# Designing a minibinder against nucleoside 2-deoxyribosyltransferase

The target is nucleoside 2-deoxyribosyltransferase from Candidatus Zambryskibacteria.

Target sequence: MGKILIAPNHEEINGPLIFLAGPTEGVHDWQSEAIGFFQINPNISVASPRRGIEKQSDIGGKKYREQFEWERLYLEYAARHGVVMFWLPKSAENIEQSSYAHTFLFELGEFVTRYSSEKFRIVVGIEKEFPEERFIREMLAFKIPDVPISNNLNDTCGRVLEMAIGLR

Starting binder: MSEEERGFWERAYLVRVGPIEIAEAAKGSLRRAILLLFLAWDIILDPENYPEGREALKALLEEARRRARERERRRR

Predicted structure:
Amino acid sequence: MGKILIAPNHEEINGPLIFLAGPTEGVHDWQSEAIGFFQINPNISVASPRRGIEKQSDIGGKKYREQFEWERLYLEYAARHGVVMFWLPKSAENIEQSSYAHTFLFELGEFVTRYSSEKFRIVVGIEKEFPEERFIREMLAFKIPDVPISNNLNDTCGRVLEMAIGLR
Amino acid sequence: MSEEERGFWERAYLVRVGPIEIAEAAKGSLRRAILLLFLAWDIILDPENYPEGREALKALLEEARRRARERERRRR
């Protein structure tokens, strides 16, 4: 059985790791759905940054630093020894442009830009009605033209699984 | 402190504050915010090709740090 790592818990990983990169606030709990998808496979581990019921820490606080360091550790591990799954879900509520997903978009920008030289394994999915979806698709097609973009969560998970199984 | 460790902390700081500052610079335009966020990484990862962009990003980071310190004081 693969392991399910929920931030900020640490565990030793002995096989491919899938990191579930994407918004955890103001969106449907897609991380739980993805975990359910991947749990069927006994040798694949999944890391989720969604912290259950614990509230988001203040920026710069001890818990924020713990979350950030946890995310960096497993995000980089998954890039090297697994797959980074980027999922851009539509908002579950009306959003203000200045607050929805901008921290996640910054992480996405990092990995998309690094991809040209590092060629780590990434999969990108975008749900219809994600804000500025068309523009984001155009930016991604420009920066990572060889990475296909899936249109729903199940297809995204399927591409991630295919890639992860190939690492075994 | 090594260069690798310093680089890590600079990225952590950028994630903490930089996205907020970039979003505010976008004046409520998500499309512009996305463009600025992607442009920042082009500069961060290839600074020798963007010397003026590197200085602008450094200034943005320093302003973001100043605002973060100001918010910390207000919480006391």

All structures and binding effects described here are computed predictions, and none has been measured.

## Helix 1 of the binder

The first design makes the replacements G7E/E24K in the starting binder, where neither residue has a steady contact with the target. Predicted affinity is higher. E7 and K24 make no steady contact either, but binder R11 gains a salt bridge to target E110 and binder F8 reaches target E69. The benefit is presumably indirect, perhaps because glutamate supports a helix better than glycine does. This design becomes the reference, the best so far, on which subsequent replacements are made.

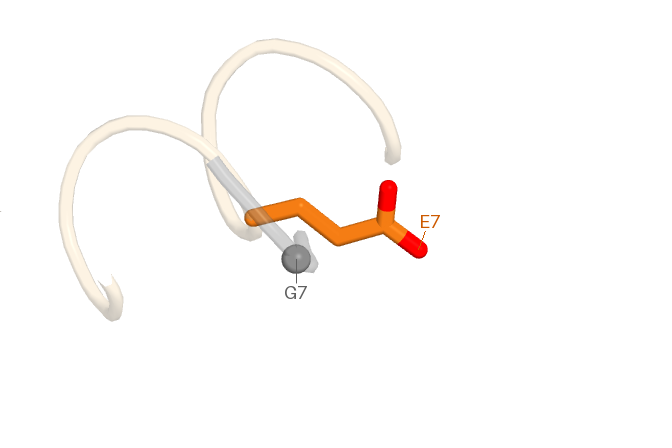
G7E, with no target residue near enough to draw; in the close-ups, old side chains are gray, new ones orange and target residues blue. Each close-up shows one of several predicted models, with close polar atoms joined by dashes; a bond that most other predictions lack is treated as absent in the text.

L14E/R16E changes a leucine that rests on target F106 and an arginine that lies against target I59 and Y64. The result is a large predicted loss. E14 forms a salt bridge with target R65, E16 keeps Y64 but not I59, and binder F8 and W9 lose contacts. The new ion pair probably cannot repay the lost nonpolar packing, and the reference stays.

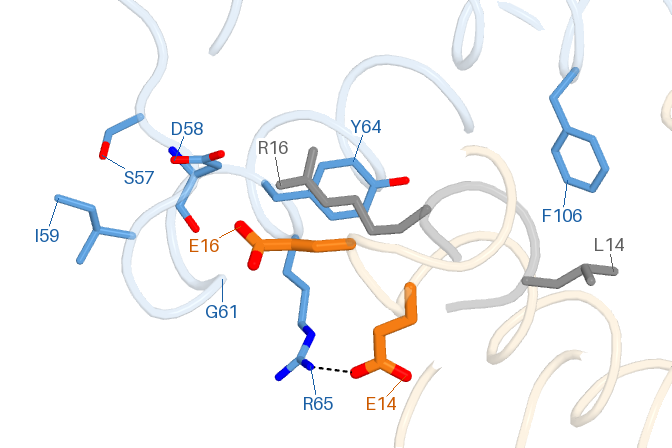
L14E/R16E with target S57, D58, I59, G61, Y64, R65 and F106.

## Around target F106, and the contacts of helix 2

Next is G18I/A40G. Binder G18 has no steady target contact, while A40, in helix 2, only grazes target F106. This design is predicted to bind much more weakly and is set aside. I18 just brushes F106, G40 loses contact, and binder L14 and I22 both come off that ring. A bulky, branched isoleucine may disturb the local packing, or the new glycine may loosen helix 2.

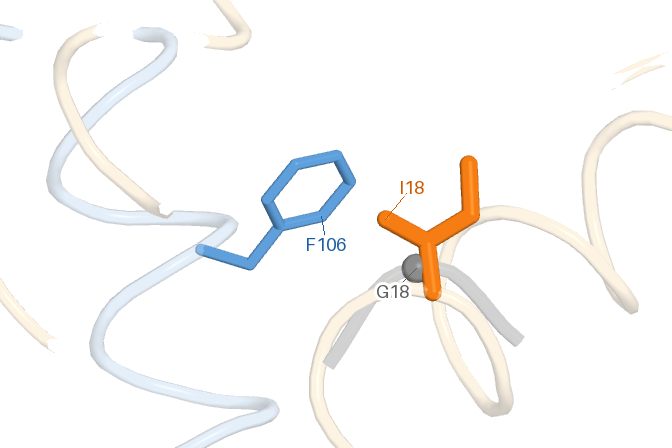
G18I beside target F106.

In Y13F/D42G, the binder's tyrosine starts without a steady contact, and its aspartate is paired with target K143. Computed binding goes down sharply, so neither replacement is kept. The model cannot place this binder reliably, which leaves no new contacts to interpret. Removing a salt bridge and putting glycine in a helix is a plausible cause, but Y13F may contribute.

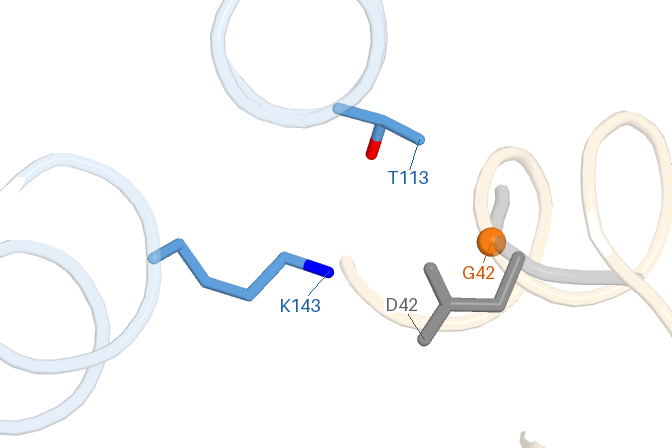
D42G with target T113 and K143.

E5D/L14I is a conservative pair. Binder E5 has a salt bridge to target R65, and L14 sits against target F106. Predicted affinity is lower, and the reference stands. D5 and I14 keep those same partners, so the contacts do not explain the drop. Aspartate and isoleucine are generally less comfortable in helices than glutamate and leucine, which could matter.

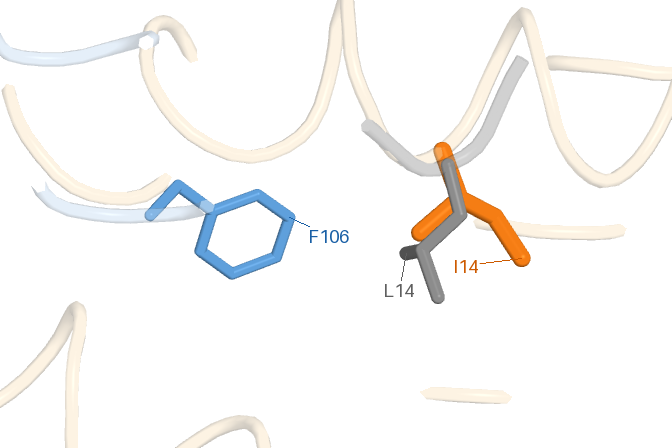
L14I next to target F106.

Y13T/R31W again changes binder Y13, which has no steady partner, along with R31, which lies on target E132 and F135 and forms a salt bridge with E132. This is expected to be a far weaker binder and is dropped. No dependable pose emerges. Tryptophan cannot reproduce the charge pairing and may be hard to accommodate, although threonine could also weaken helix 1.

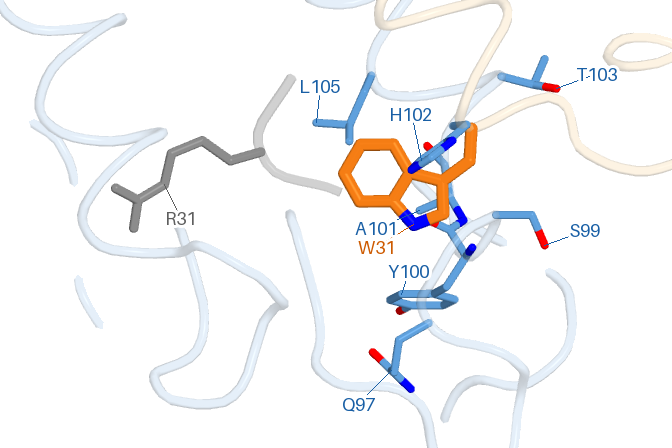
R31W, laid onto the reference pose, with target Q97, S99, Y100, A101, H102, T103 and L105.

Both residues changed by I22L/I44M lean on target F106, one from each of the binder's first two helices. The pair brings a predicted loss and is not carried forward. M44 still packs against the ring, but L22 only skims it. Side-chain shape seems to matter here, since both positions remain hydrophobic.

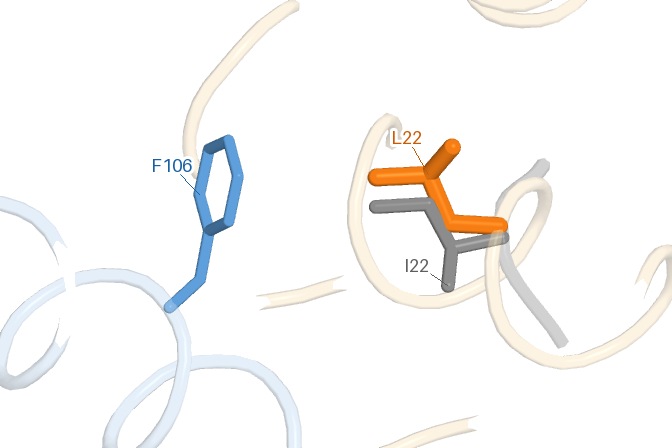
I22L alongside target F106.

## The patch at target F68 and R72, and its neighbors

A12S/P19A alters an alanine touching target F68 and a proline touching target H102, T103 and F106. Computed binding falls a long way, leaving the reference unchanged. S12 makes only glancing contact with F68 and F106, and A19 retains just F106. Binder F8 also leaves target F68 and E69. A polar hydroxyl probably suits this aromatic surface poorly, though the two replacements cannot be separated here.

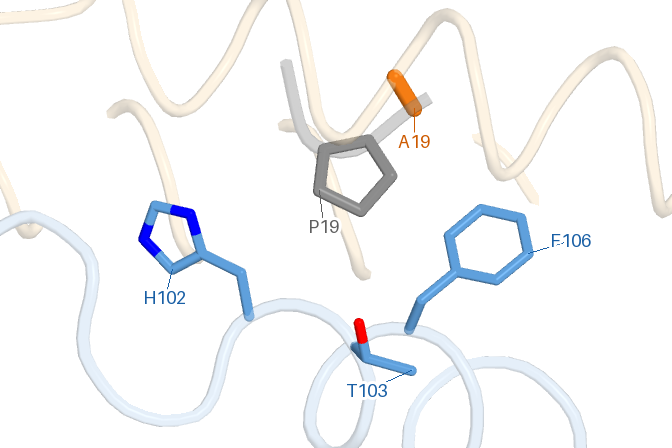
P19A with target H102, T103 and F106.

With R11Y/A40E, the starting points are an arginine that pairs with target E110 while sitting near the like-charged target R72, and an alanine at the edge of target F106. The design is predicted to bind far more weakly and is discarded. Its position on the target is uncertain. Losing the salt bridge may outweigh any relief of repulsion, or glutamate may fit badly beside the phenyl ring.

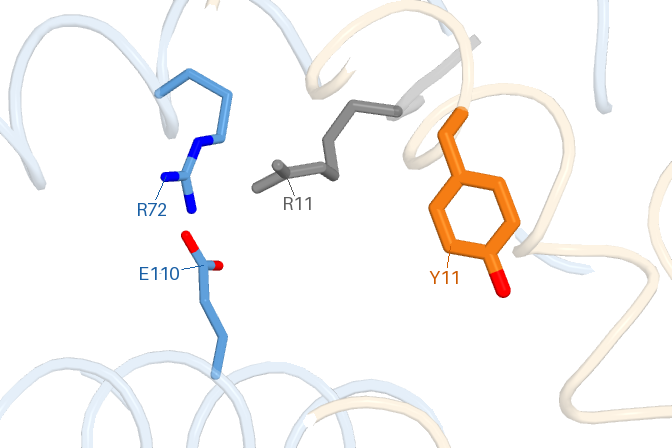
R11Y with target R72 and E110.

W9R/P19S replaces the tryptophan resting on target R65 and the proline that meets target H102, T103 and F106. Predicted affinity is lower, so the reference holds. R9 forms a salt bridge with target E69 and lies against target R72, S19 has no steady contact, and binder F8 loses target F68 and E69. Once more, a new ion pair apparently fails to make up for lost packing.

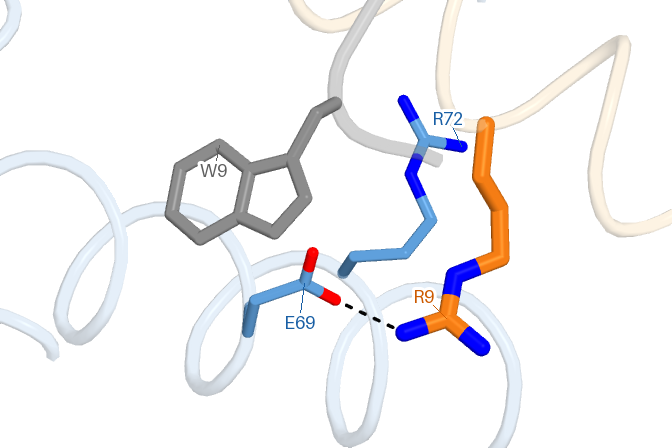
W9R with target E69 and R72, the old binder laid onto the new pose.

F8H/L45E changes two hydrophobic residues: binder F8 on target F68 and E69, and binder L45 on target T113. A large predicted loss follows, and the pair is rejected. The model finds no convincing placement. Both replacements make a contacting side chain more polar, which likely raises the cost of shielding it from water.

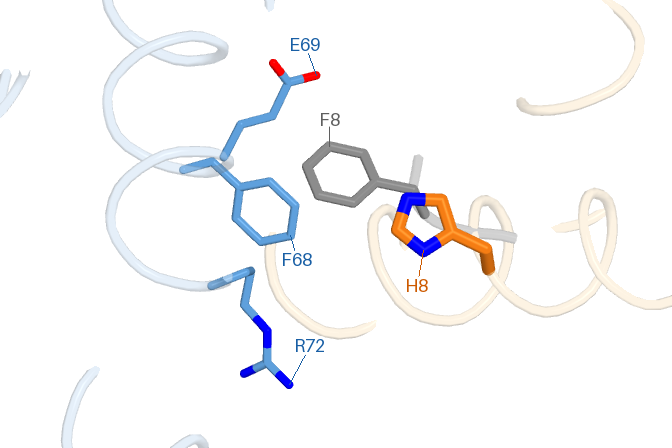
F8H with target F68, E69 and R72.

## The middle of helix 1

A12V/G18A enlarges two small binder residues, of which A12 touches target F68 and G18 has no steady contact. This design is predicted to bind more tightly and becomes the reference. V12 covers target Y64 as well as F68, while binder R16 gains F68 and a salt bridge to target E71. A18 makes no steady contact. Valine plausibly fills the aromatic patch better, and alanine may steady the helix without the bulk of the earlier isoleucine. Either or both could be responsible.

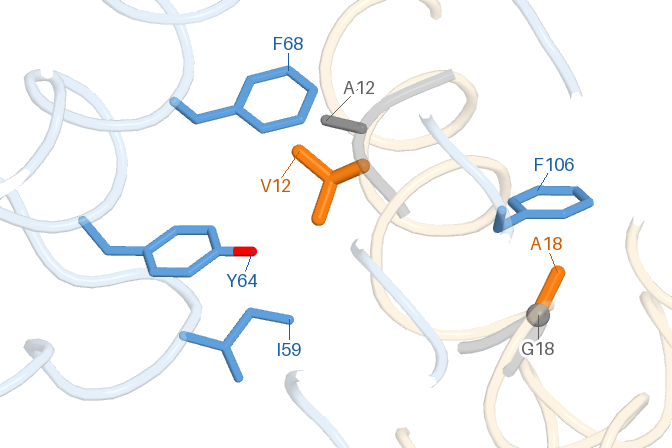
A12V/G18A with target I59, Y64, F68 and F106.

P19A/A23I follows. In the current reference, binder P19 touches target T103 and F106, and A23 touches target H102. Computed binding goes up, and both replacements join the reference.

A19 has no steady contact and I23 only brushes H102, but the binder settles into a different pose. Its W9 now lies on target R72 and E110, its V12 reaches target F106, and its F8 leaves target R65, F68 and E69. Removing proline may let helix 1 straighten and seat differently. Since P19A was also part of a predicted loss with A12S, its value probably depends on the neighboring residues.

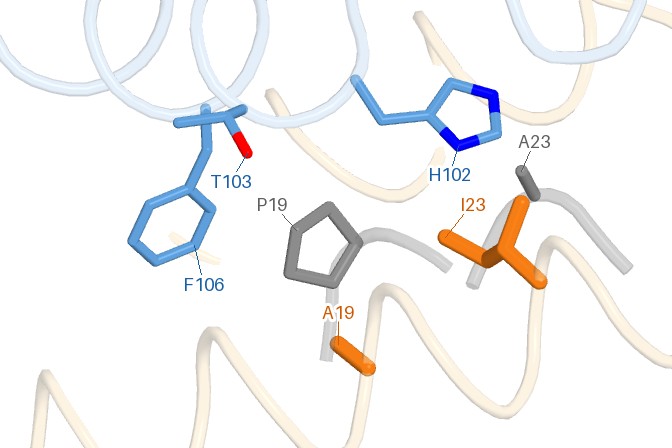
P19A/A23I with target H102, T103 and F106.

## Binder positions 9, 12 and 16

W9R/R16E is made in this shifted pose. Binder W9 rests on target R72 and E110. Binder R16 hydrogen-bonds to target Y64, packs against Y64, F68 and F106, and forms a salt bridge with target E107. Predicted affinity is much lower, and the reference is retained. R9 pairs with target E69 and touches F68 and R72, but no longer E110. E16 keeps the hydrogen bond yet puts a negative charge near E107, likely turning attraction into repulsion.

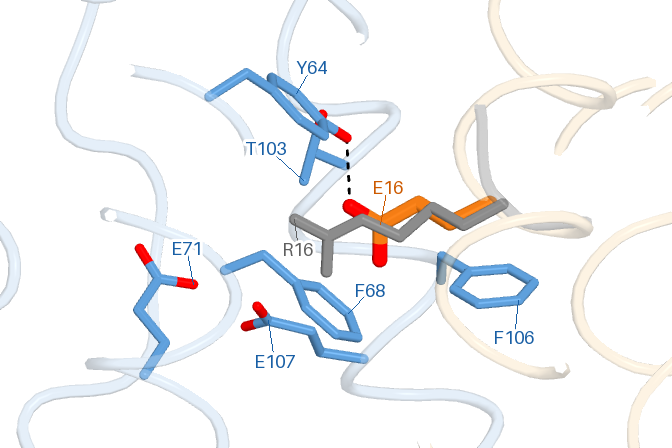
R16E with target Y64, F68, E71, T103, F106 and E107.

W9R/V12A changes the same tryptophan, together with the valine lying on target F68 and F106. The design is expected to be a much weaker binder and is not kept. R9 again pairs with target E69, A12 hardly reaches either ring, and binder V17 and I20 lose contacts too. This fits a need for nonpolar bulk at position 12, though W9R has accompanied a predicted loss each time and may share the blame.

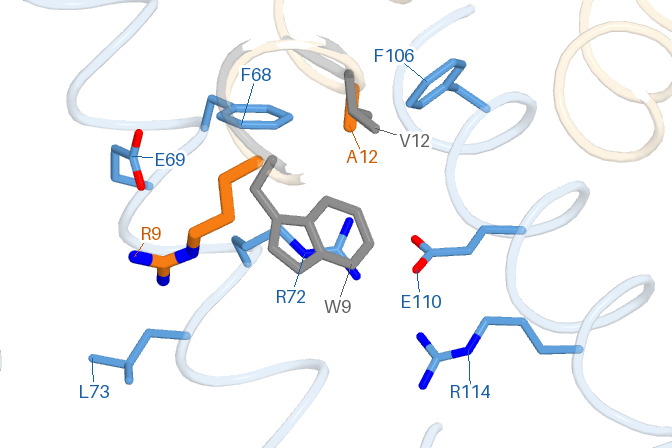
W9R/V12A with target F68, E69, R72, L73, F106, E110 and R114.

R16E/R54L combines the arginine that sits among the target's aromatic rings and pairs with its E107 with an arginine in helix 3 that has no steady contact. Computed binding drops steeply, and the reference is unchanged. E16 still hydrogen-bonds to target Y64 and touches F68 and F106, but the salt bridge is gone. L54 has no steady contact. R16E is the likelier cause, as every design containing it shows a large predicted loss, although R54L could affect the fold.

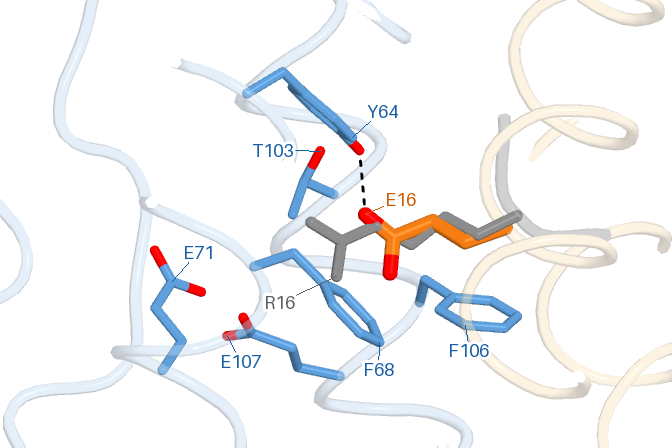
R16E in this design, shown with target Y64, F68, E71, T103, F106 and E107.

## The whole interface

The best design overall carries G7E/A12V/G18A/P19A/A23I/E24K. It is predicted to bind far more tightly than the starting binder, with a confidently modelled interface.

Final binder: MSEEEREFWERVYLVRVAAIEIIKAAKGSLRRAILLLFLAWDIILDPENYPEGREALKALLEEARRRARERERRRR

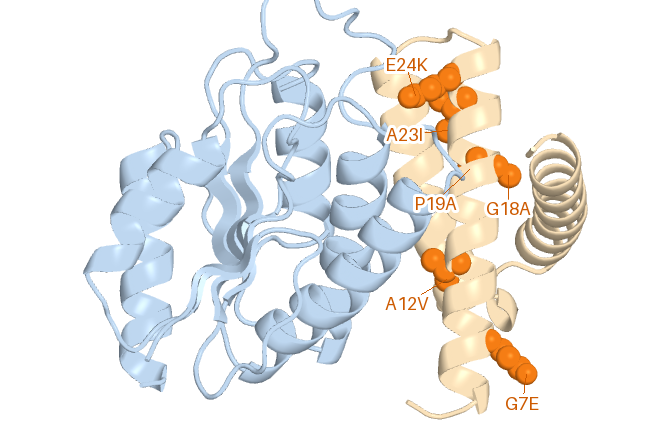
The final complex, with the target pale blue, the binder pale orange and the side chains that differ from the start as orange spheres.

On helix 1, the predictions favor tryptophan at 9 against target R72 and E110, and a compact hydrophobic residue such as valine at 12 against target F68 and F106. At 16 they favor arginine, whose long chain lies among the aromatic rings while its charge meets target E107. Binder Y13, V17 and I20 extend this face over target Y64, I59 and H102. Helix-friendly residues at 7, 18 and 19 appear helpful, though each arrived with a second replacement.

On helix 2, binder I34, L37, F38 and W41 form a hydrophobic face over target L105, F106, G109, V112 and F135, and W41 hydrogen-bonds to the backbone of F106. These positions were never varied, so their importance is inferred from the model. Around them, the predictions favor keeping a nonpolar L45 by target T113, a positive R31 by target E132 and a negative D42 by target K143.

The predictions argue against an acid at 16, arginine at 9, serine or alanine at 12, and new glycines in helix 2. They also discourage giving up hydrophobic packing for a new salt bridge, a trade that repeatedly comes with lower predicted affinity.